User: The target is a Bet v I/Major latex protein domain-containing protein from Lamiales.
Target sequence: MGKLVSQISIRWEGEVFQLFLSPNHFSNICPDIIHSVDLVASQWGSVDSIILWNYNIEIIEAVNYENKSIRYKVIEGDVMQVYNEFKICVDVSAINEEENLVTWTNEYDKKSEAMPEPTLILEAGLAMTKQIENHPIIFPN
Starting minibinder: SITFRRLRRELREYLAILERADLTPEEREQYEFGKARAPNADGPMDLTAVDAARSVLRGVEARQ

The two are predicted to dock like this:
């Protein structure tokens, strides 16, 4: 089992955690990273909802509204050719009224020791988060 | 910052280097994995393919 953790602080006047609960906005926020985010089953932000990001199908395994954390489990995609298990956690905590610290965690089990560490997957999460700062507060229906 | 254009350029550069390198059997498997998933001009980038190519390149460079 492997684990990578990284953090980034951002300033944004909206509710940062809400963007991760309903991640469909990210194809507008950072189209160079996320071409599409589609709800495959259930409802946005719900435990057991199934979401198609670009290249992977993920299920929301857990949401903690008090601690503002979400755990995704990858269930299909090219990631599963490299890993036996891959989970992505995102946590949002307030630094102050205007700033939020966003923590990304990848938890994974590589199929073999030769398989790469998921450095770019972690970096993509950080890059997506940074791009929120440049996005006006507009929530498409 | 990450952009698909930068990552596509990076992957192409790595694959060109690795094409000429003397690879171990394990490195060749990782190279073929990355090559098979190399992006076309307009597709989404397979981040695991890029990480695999980076990993092989680091190994090749370390023994040169």
């Amino acid at each position: 089992m492997g684990k990578l953790v990284s953090q980034i602080s951002i300033r944004w006047e909206g509710e940062v955690f809400q963007l991760f609960l309903s991640p469909n906005h990210f194809s507008n926020i950072c189209p160079d990273i996320i071409h599409s985010v589609d709800l495959v089953a259930s409802q946005w932000g719900s435990v057991d909802s199934i979401i198609l990001w670009n290249y992977n199908i993920e299920i929301i395994e857990a949401v903690n509204y008090e601690n503002k954390s979400i755990r995704y489990k990858v269930i299909e995609g090219d990631v599963m050719q490299v890993y036996n298990e891959f989970k992505i956690c995102v946590d949002v905590s307030a630094i102050n009224e205007e700033e939020n610290l966003v923590t990304w965690t990848n938890e994974y089990d590589k199929k073999s020791e030769a398989m790469p560490e998921p450095t770019l997957i972690l970096e993509a999460g950080l890059a997506m988060t940074k791009q929120i700062e440049n996005h006006p507060i507009i929530f498409p229906n | 910052s990450i952009t698909f254009r930068r990552l596509r350029r990076e992957l192409r550069e790595y694959l060109a280097i690795l094409e000429r390198a003397d690879l171990t059997p394990e490195e060749r498997e990782q190279y073929e994995f990355g090559k098979a998933r190399a992006p076309n001009a307009d597709g989404p980038m397979d981040l695991t393919a890029v990480d695999a190519a980076r990993s092989v390149l680091r190994g090749v460079e370390a023994r040169q």

Advisor: All structures and binding effects here are computed, and would take experiments to confirm.

User: What does Phe4→Trp/Arg37→Trp/Thr48→Tyr do to the binder?

Advisor: Computed binding goes down. Neither the start nor this variant, with a large aromatic on each helix, settles reliably on the target, so contacts offer no explanation. The start remains the baseline.

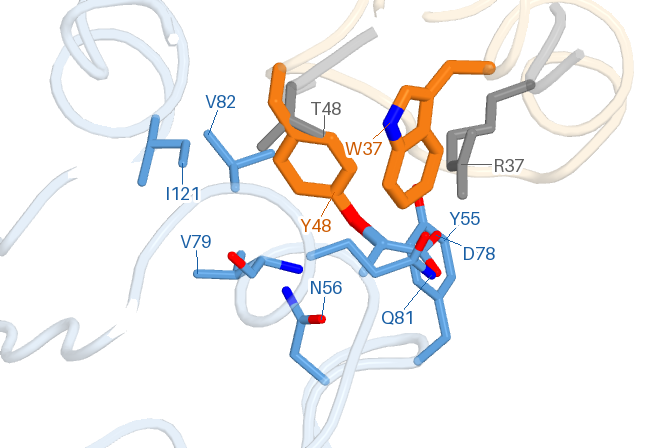
Thr48→Tyr and Arg37→Trp with target Tyr55, Asp78, Gln81 and Val82; old side chains are gray, new ones orange and target residues blue. Each close-up shows one of several predicted models, with close polar atoms joined by dashes; the text goes by what most predictions agree on, which may be fewer bonds.

User: And Phe4→Arg/Pro44→Leu/Arg54→Leu?

Advisor: This is a poorer predicted binder. Its placement is still uncertain, and the changes in helices 1 and 3 cannot be judged separately.

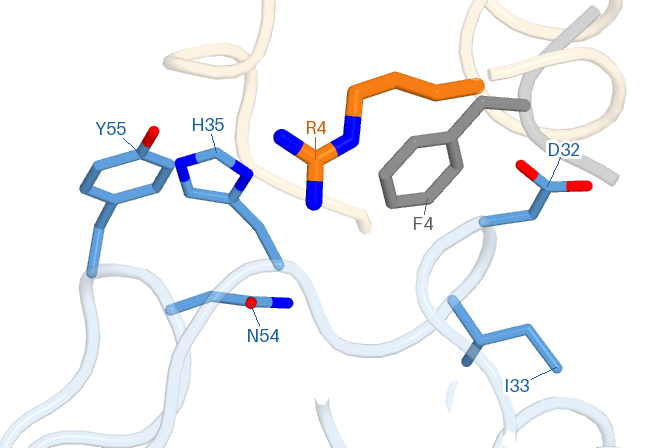
Phe4→Arg with target Asp32, Ile33 and His35.

User: What about Gln30→Ala?

Advisor: Computed binding goes up sharply, making this the baseline. The binder now has a well-defined position, with Ala30 in helix 2 against target Ala114 and Met115. A small side chain probably lets the helix approach this target loop where the longer, polar glutamine could not.

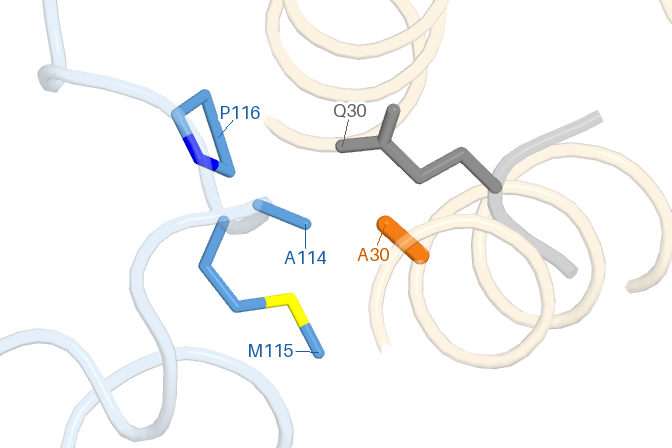
Gln30→Ala with target Ala114, Met115 and Pro116.

User: How does Ile2→Phe fare?

Advisor: Computed binding holds level, so the baseline stays. In helix 1, Ile2 touches target Glu123 and Ala124. Phenylalanine keeps Ala124 and trades Glu123 for target Ile33, which binder Phe4 also reaches. The exchange appears to be an even one.

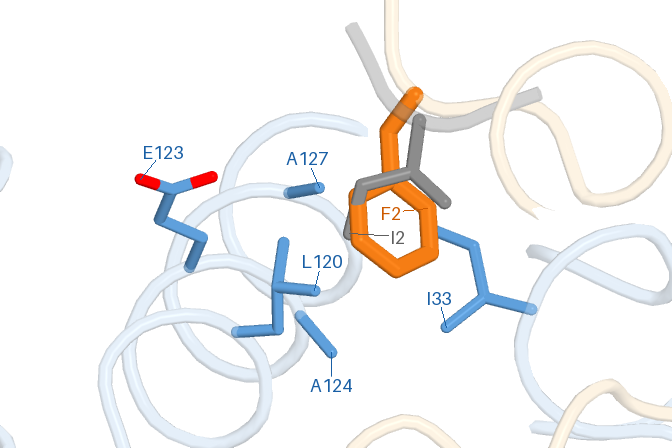
Ile2→Phe with target Ile33, Glu123 and Ala124.

User: What happens with Leu47→Met/Thr48→Leu/Gly59→Ala?

Advisor: Computed binding goes down, and the changes are dropped. In helix 3, Met47 extends its reach from target Leu120 to Ile121 and Ala124. Thr48 meets only target Val82, whereas leucine also meets Val79, Tyr83, Pro116, Pro118 and Ile121. Ala59, like the glycine, makes no lasting contact. However, binder Arg37 loses its salt bridge to target Asp78, and binder Pro44 leaves target Tyr55, which may offset the added packing.

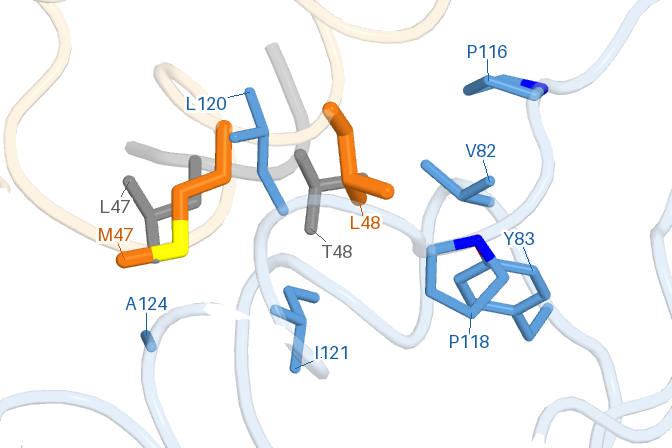
Thr48→Leu and Leu47→Met with target Val82, Tyr83, Leu120 and Ile121.

User: And Leu47→Met alone?

Advisor: That gives a much poorer predicted binder. Methionine again adds target Ile121 and Ala124 to Leu120. The binder's N-terminus gains contacts with target Asp32 and Ile33, while binder Glu26 leaves target Ser112. These shifts do not clearly explain the drop, but they show that more contacts need not mean a better fit.

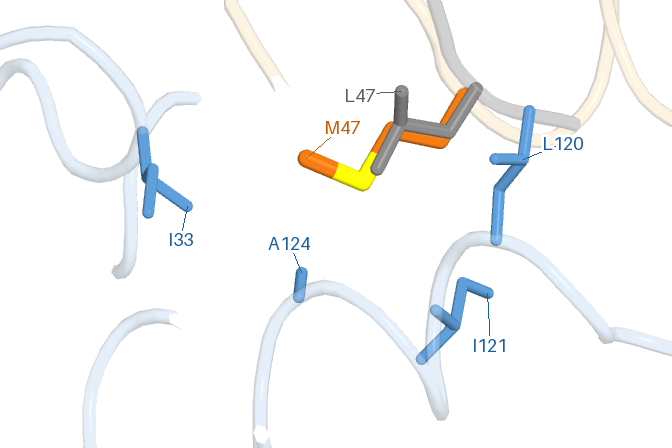
Leu47→Met with target Leu120, Ile121 and Ala124.

User: What does Ala52→Phe do?

Advisor: Computed binding goes down steeply. Ala52 in helix 3 rests against target Pro116, and with phenylalanine there the binder has no reliable placement. There is probably too little room for a ring.

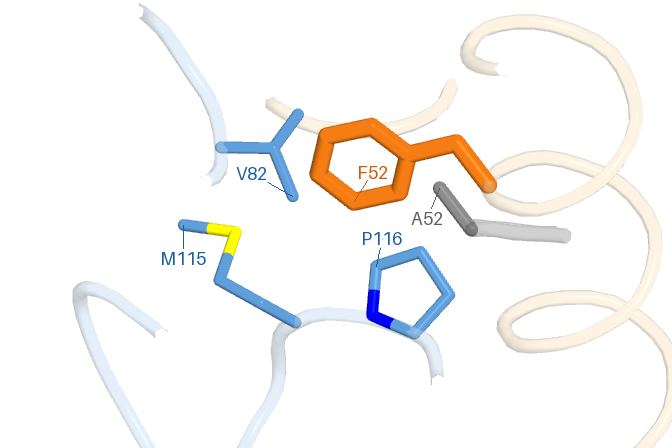
Ala52→Phe with target Val82, Met115 and Pro116.

User: How about Phe33→Leu?

Advisor: The variant is a far poorer predicted binder. Phe33 in helix 2 covers target Gln81 and Val82, but leucine reaches only Gln81. Binder Ser55 also loses a hydrogen bond to the backbone of target Ala114. The broad ring seems to provide coverage that a smaller hydrophobic group cannot.

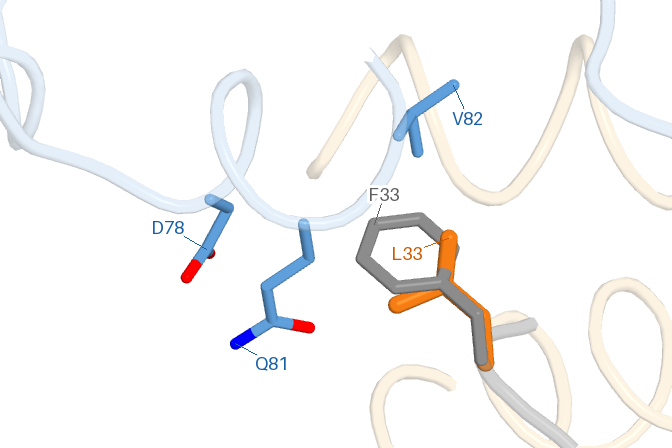
Phe33→Leu with target Asp78, Gln81 and Val82.

User: And Asp51→Gln?

Advisor: Computed binding goes down a long way, and the binder's placement becomes uncertain. Asp51 in helix 3 lies against target Pro116, Thr119 and Leu120, hydrogen bonding to the backbone of the last two. Its short carboxylate likely suits the exposed NH groups at the start of this target helix better than a longer, neutral amide.

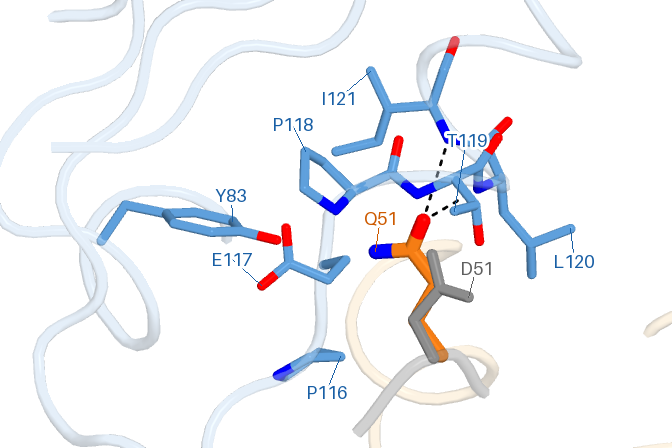
Asp51→Gln with target Pro116, Thr119 and Leu120.

User: What comes of Gly34→Phe/Leu47→Met/Thr48→Leu?

Advisor: This is a better predicted binder, and all three changes enter the baseline. Gly34 in helix 2 has no lasting contact, while phenylalanine lies across target Val82, Met115 and Pro116. Met47 adds target Ile121 to Leu120, and Leu48 again spreads over the hydrophobic pocket around target Val79, Val82 and Tyr83. Binder Glu29 gains a hydrogen bond to target Ser112, though Arg37 loses its salt bridge. Phe34 and Leu48 may fill adjoining space, but no single change can be credited.

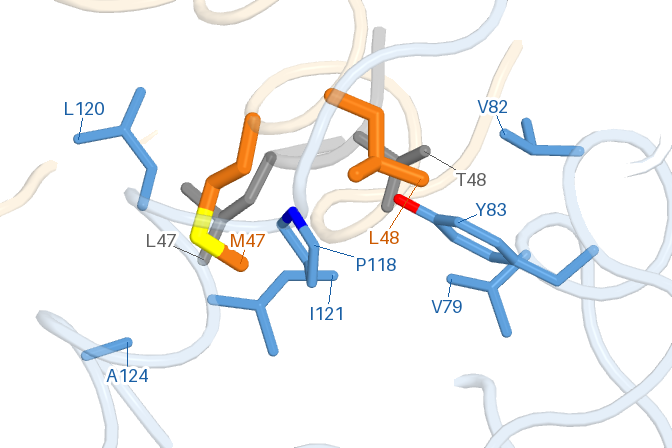
Thr48→Leu and Leu47→Met with target Val79, Val82, Tyr83, Leu120 and Ile121.

User: What about Asp46→Leu?

Advisor: Computed binding goes up, so this becomes the baseline. Neither residue at this helix 3 position steadily touches the target, but binder Pro44 now meets target Tyr55, and Met47 reaches target Ala124. The effect is presumably indirect: leucine favors a helix and removes a negative charge not far from target Asp78.

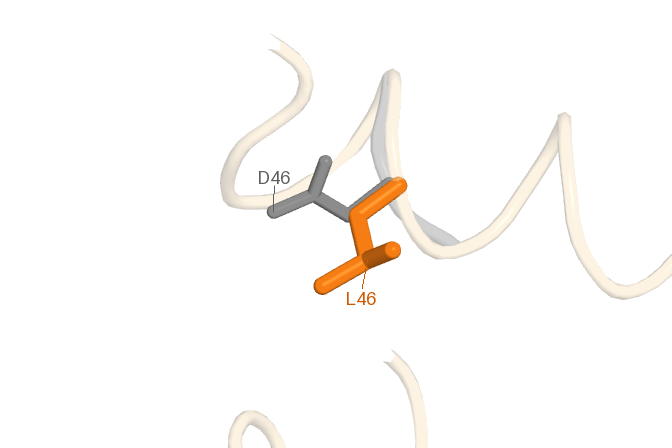
Asp46→Leu, with no target residue near enough to draw.

User: And Ala36→Glu?

Advisor: Computed binding is essentially unchanged, and the baseline stays. Neither side chain at this helix 2 position engages the target, which likely explains why the charge is tolerated.

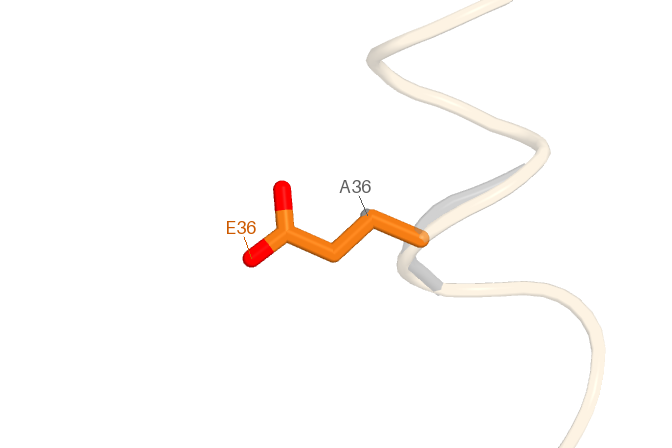
Ala36→Glu, with no target residue near enough to draw.

User: How does Phe33→Leu/Phe34→Leu/Val50→Ile do?

Advisor: It is a much poorer predicted binder. The two rings cover target Gln81, Val82, Met115 and Pro116 between them, and neither leucine holds any contact. Binder Glu29 also loses its hydrogen bond to target Ser112, while Ile50 touches target Leu120 just as valine does. Losing the rings is the likely cause, consistent with Phe33→Leu alone.

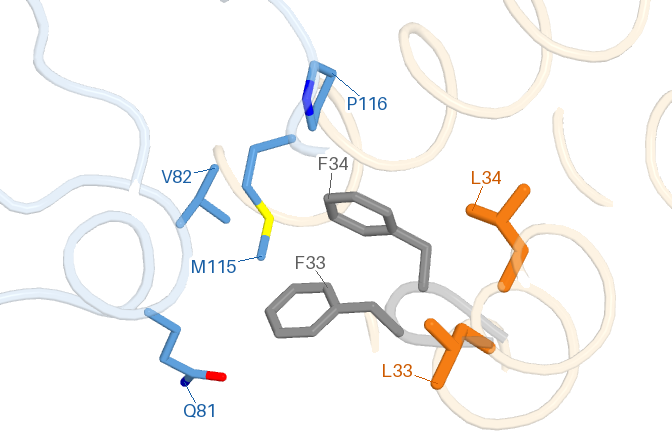
Phe33→Leu and Phe34→Leu with target Gln81, Val82, Met115 and Pro116.

User: What about Leu7→Phe/Phe33→Ile/Asp51→Glu?

Advisor: Computed binding goes down heavily. Phe7 in helix 1 makes fuller contact with target Leu120, which leucine only grazes. Glu51 keeps the backbone hydrogen bonds and adds another to target Thr119, while shifting from Pro116 to Pro118. Ile33 keeps target Met115 but loses Gln81 and Val82. That loss fits the earlier variants at 33, although the other changes may contribute.

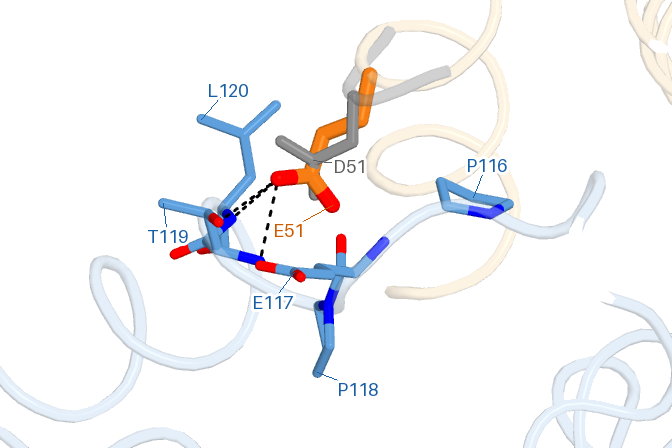
Asp51→Glu with target Pro116, Pro118, Thr119 and Leu120.

User: And Ala52→Ser?

Advisor: The predicted binder is neither better nor poorer, so alanine stays. Serine keeps the contact with target Pro116. Together with the phenylalanine variant, this suggests that size matters more here than polarity.

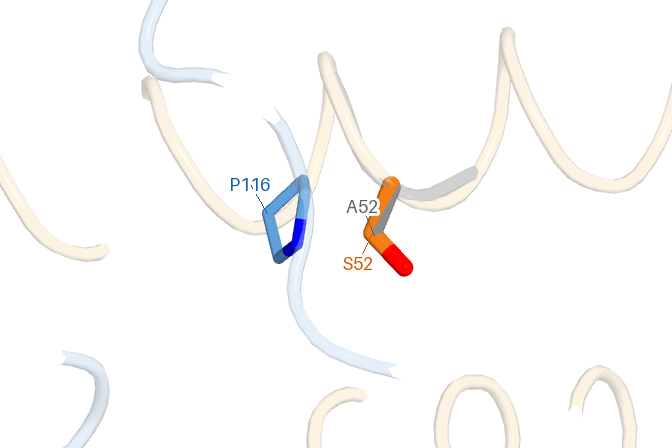
Ala52→Ser with target Pro116.

User: What does Leu48→His do?

Advisor: Computed binding goes down. Histidine still touches target Val79, Val82, Tyr83 and Ile121, but loses Pro116 and Pro118. A polar ring is probably a weaker match for this hydrophobic pocket.

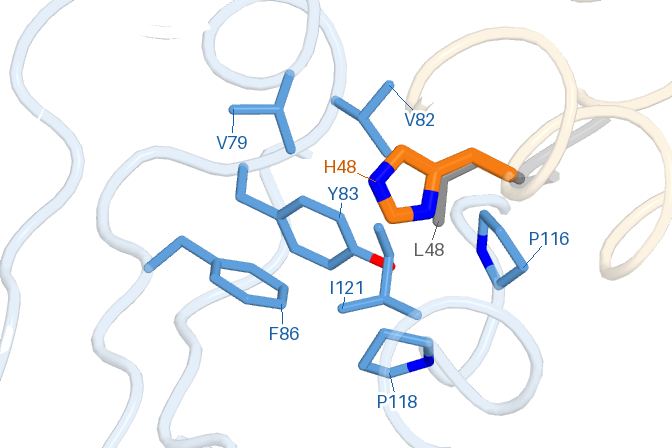
Leu48→His with target Val79, Val82, Tyr83 and Ile121.

User: And Leu48→Lys?

Advisor: Lysine makes a far poorer predicted binder. It touches the same target residues as histidine, so the larger drop likely reflects the cost of placing a charge among nonpolar side chains.

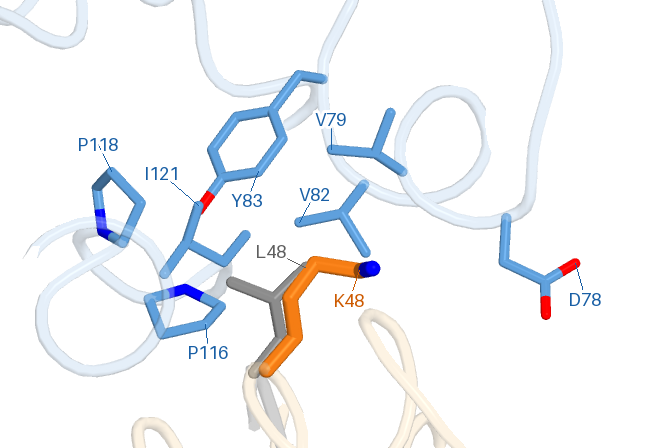
Leu48→Lys with target Asp78, Val79, Val82 and Tyr83.

User: What about Leu48→Met?

Advisor: Computed binding stays about level, and leucine is kept. Methionine retains target Val79, Val82, Tyr83 and Ile121, and adds Asp78. It too loses both prolines, which suggests that histidine and lysine suffer mainly from their polarity.

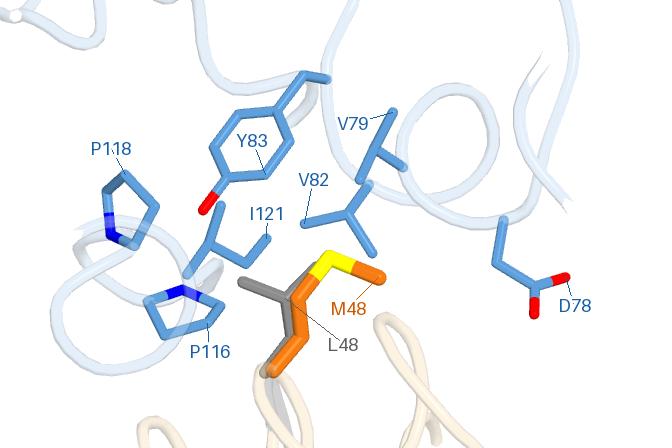
Leu48→Met with target Asp78, Val79, Val82, Tyr83 and Ile121.

User: Which design comes out best, and what does this target want?

Advisor: The best carries Gln30→Ala/Gly34→Phe/Asp46→Leu/Leu47→Met/Thr48→Leu. It is a far better predicted binder than the start, with a well-defined interface.
Final sequence: SITFRRLRRELREYLAILERADLTPEEREAYEFFKARAPNADGPMLMLAVDAARSVLRGVEARQ

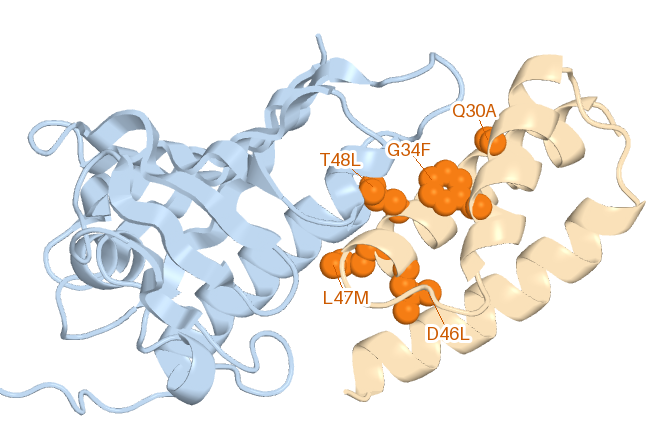
The final complex, with the target pale blue, the binder pale orange and side chains that differ from the start as orange spheres.

The predictions favor an interface carried by binder helices 2 and 3. Position 48 suits leucine or methionine in the pocket lined by target Val79, Val82, Tyr83 and Ile121. Phe33 and Phe34 cover target Gln81, Val82, Met115 and Pro116, with the clearer evidence for a ring at 33. Asp51 anchors the target backbone at Thr119 and Leu120. Small residues are favored against the target's Ala114–Pro116 loop: alanine at 30, and alanine or serine at 52. Leucine beats aspartate at 46 without direct contact, while Met47 is supported only alongside Phe34 and Leu48.

The predictions argue against polar or charged side chains at 48, a bulky ring at 52, glutamine at 30 or 51, and replacing Phe33 with a smaller aliphatic residue.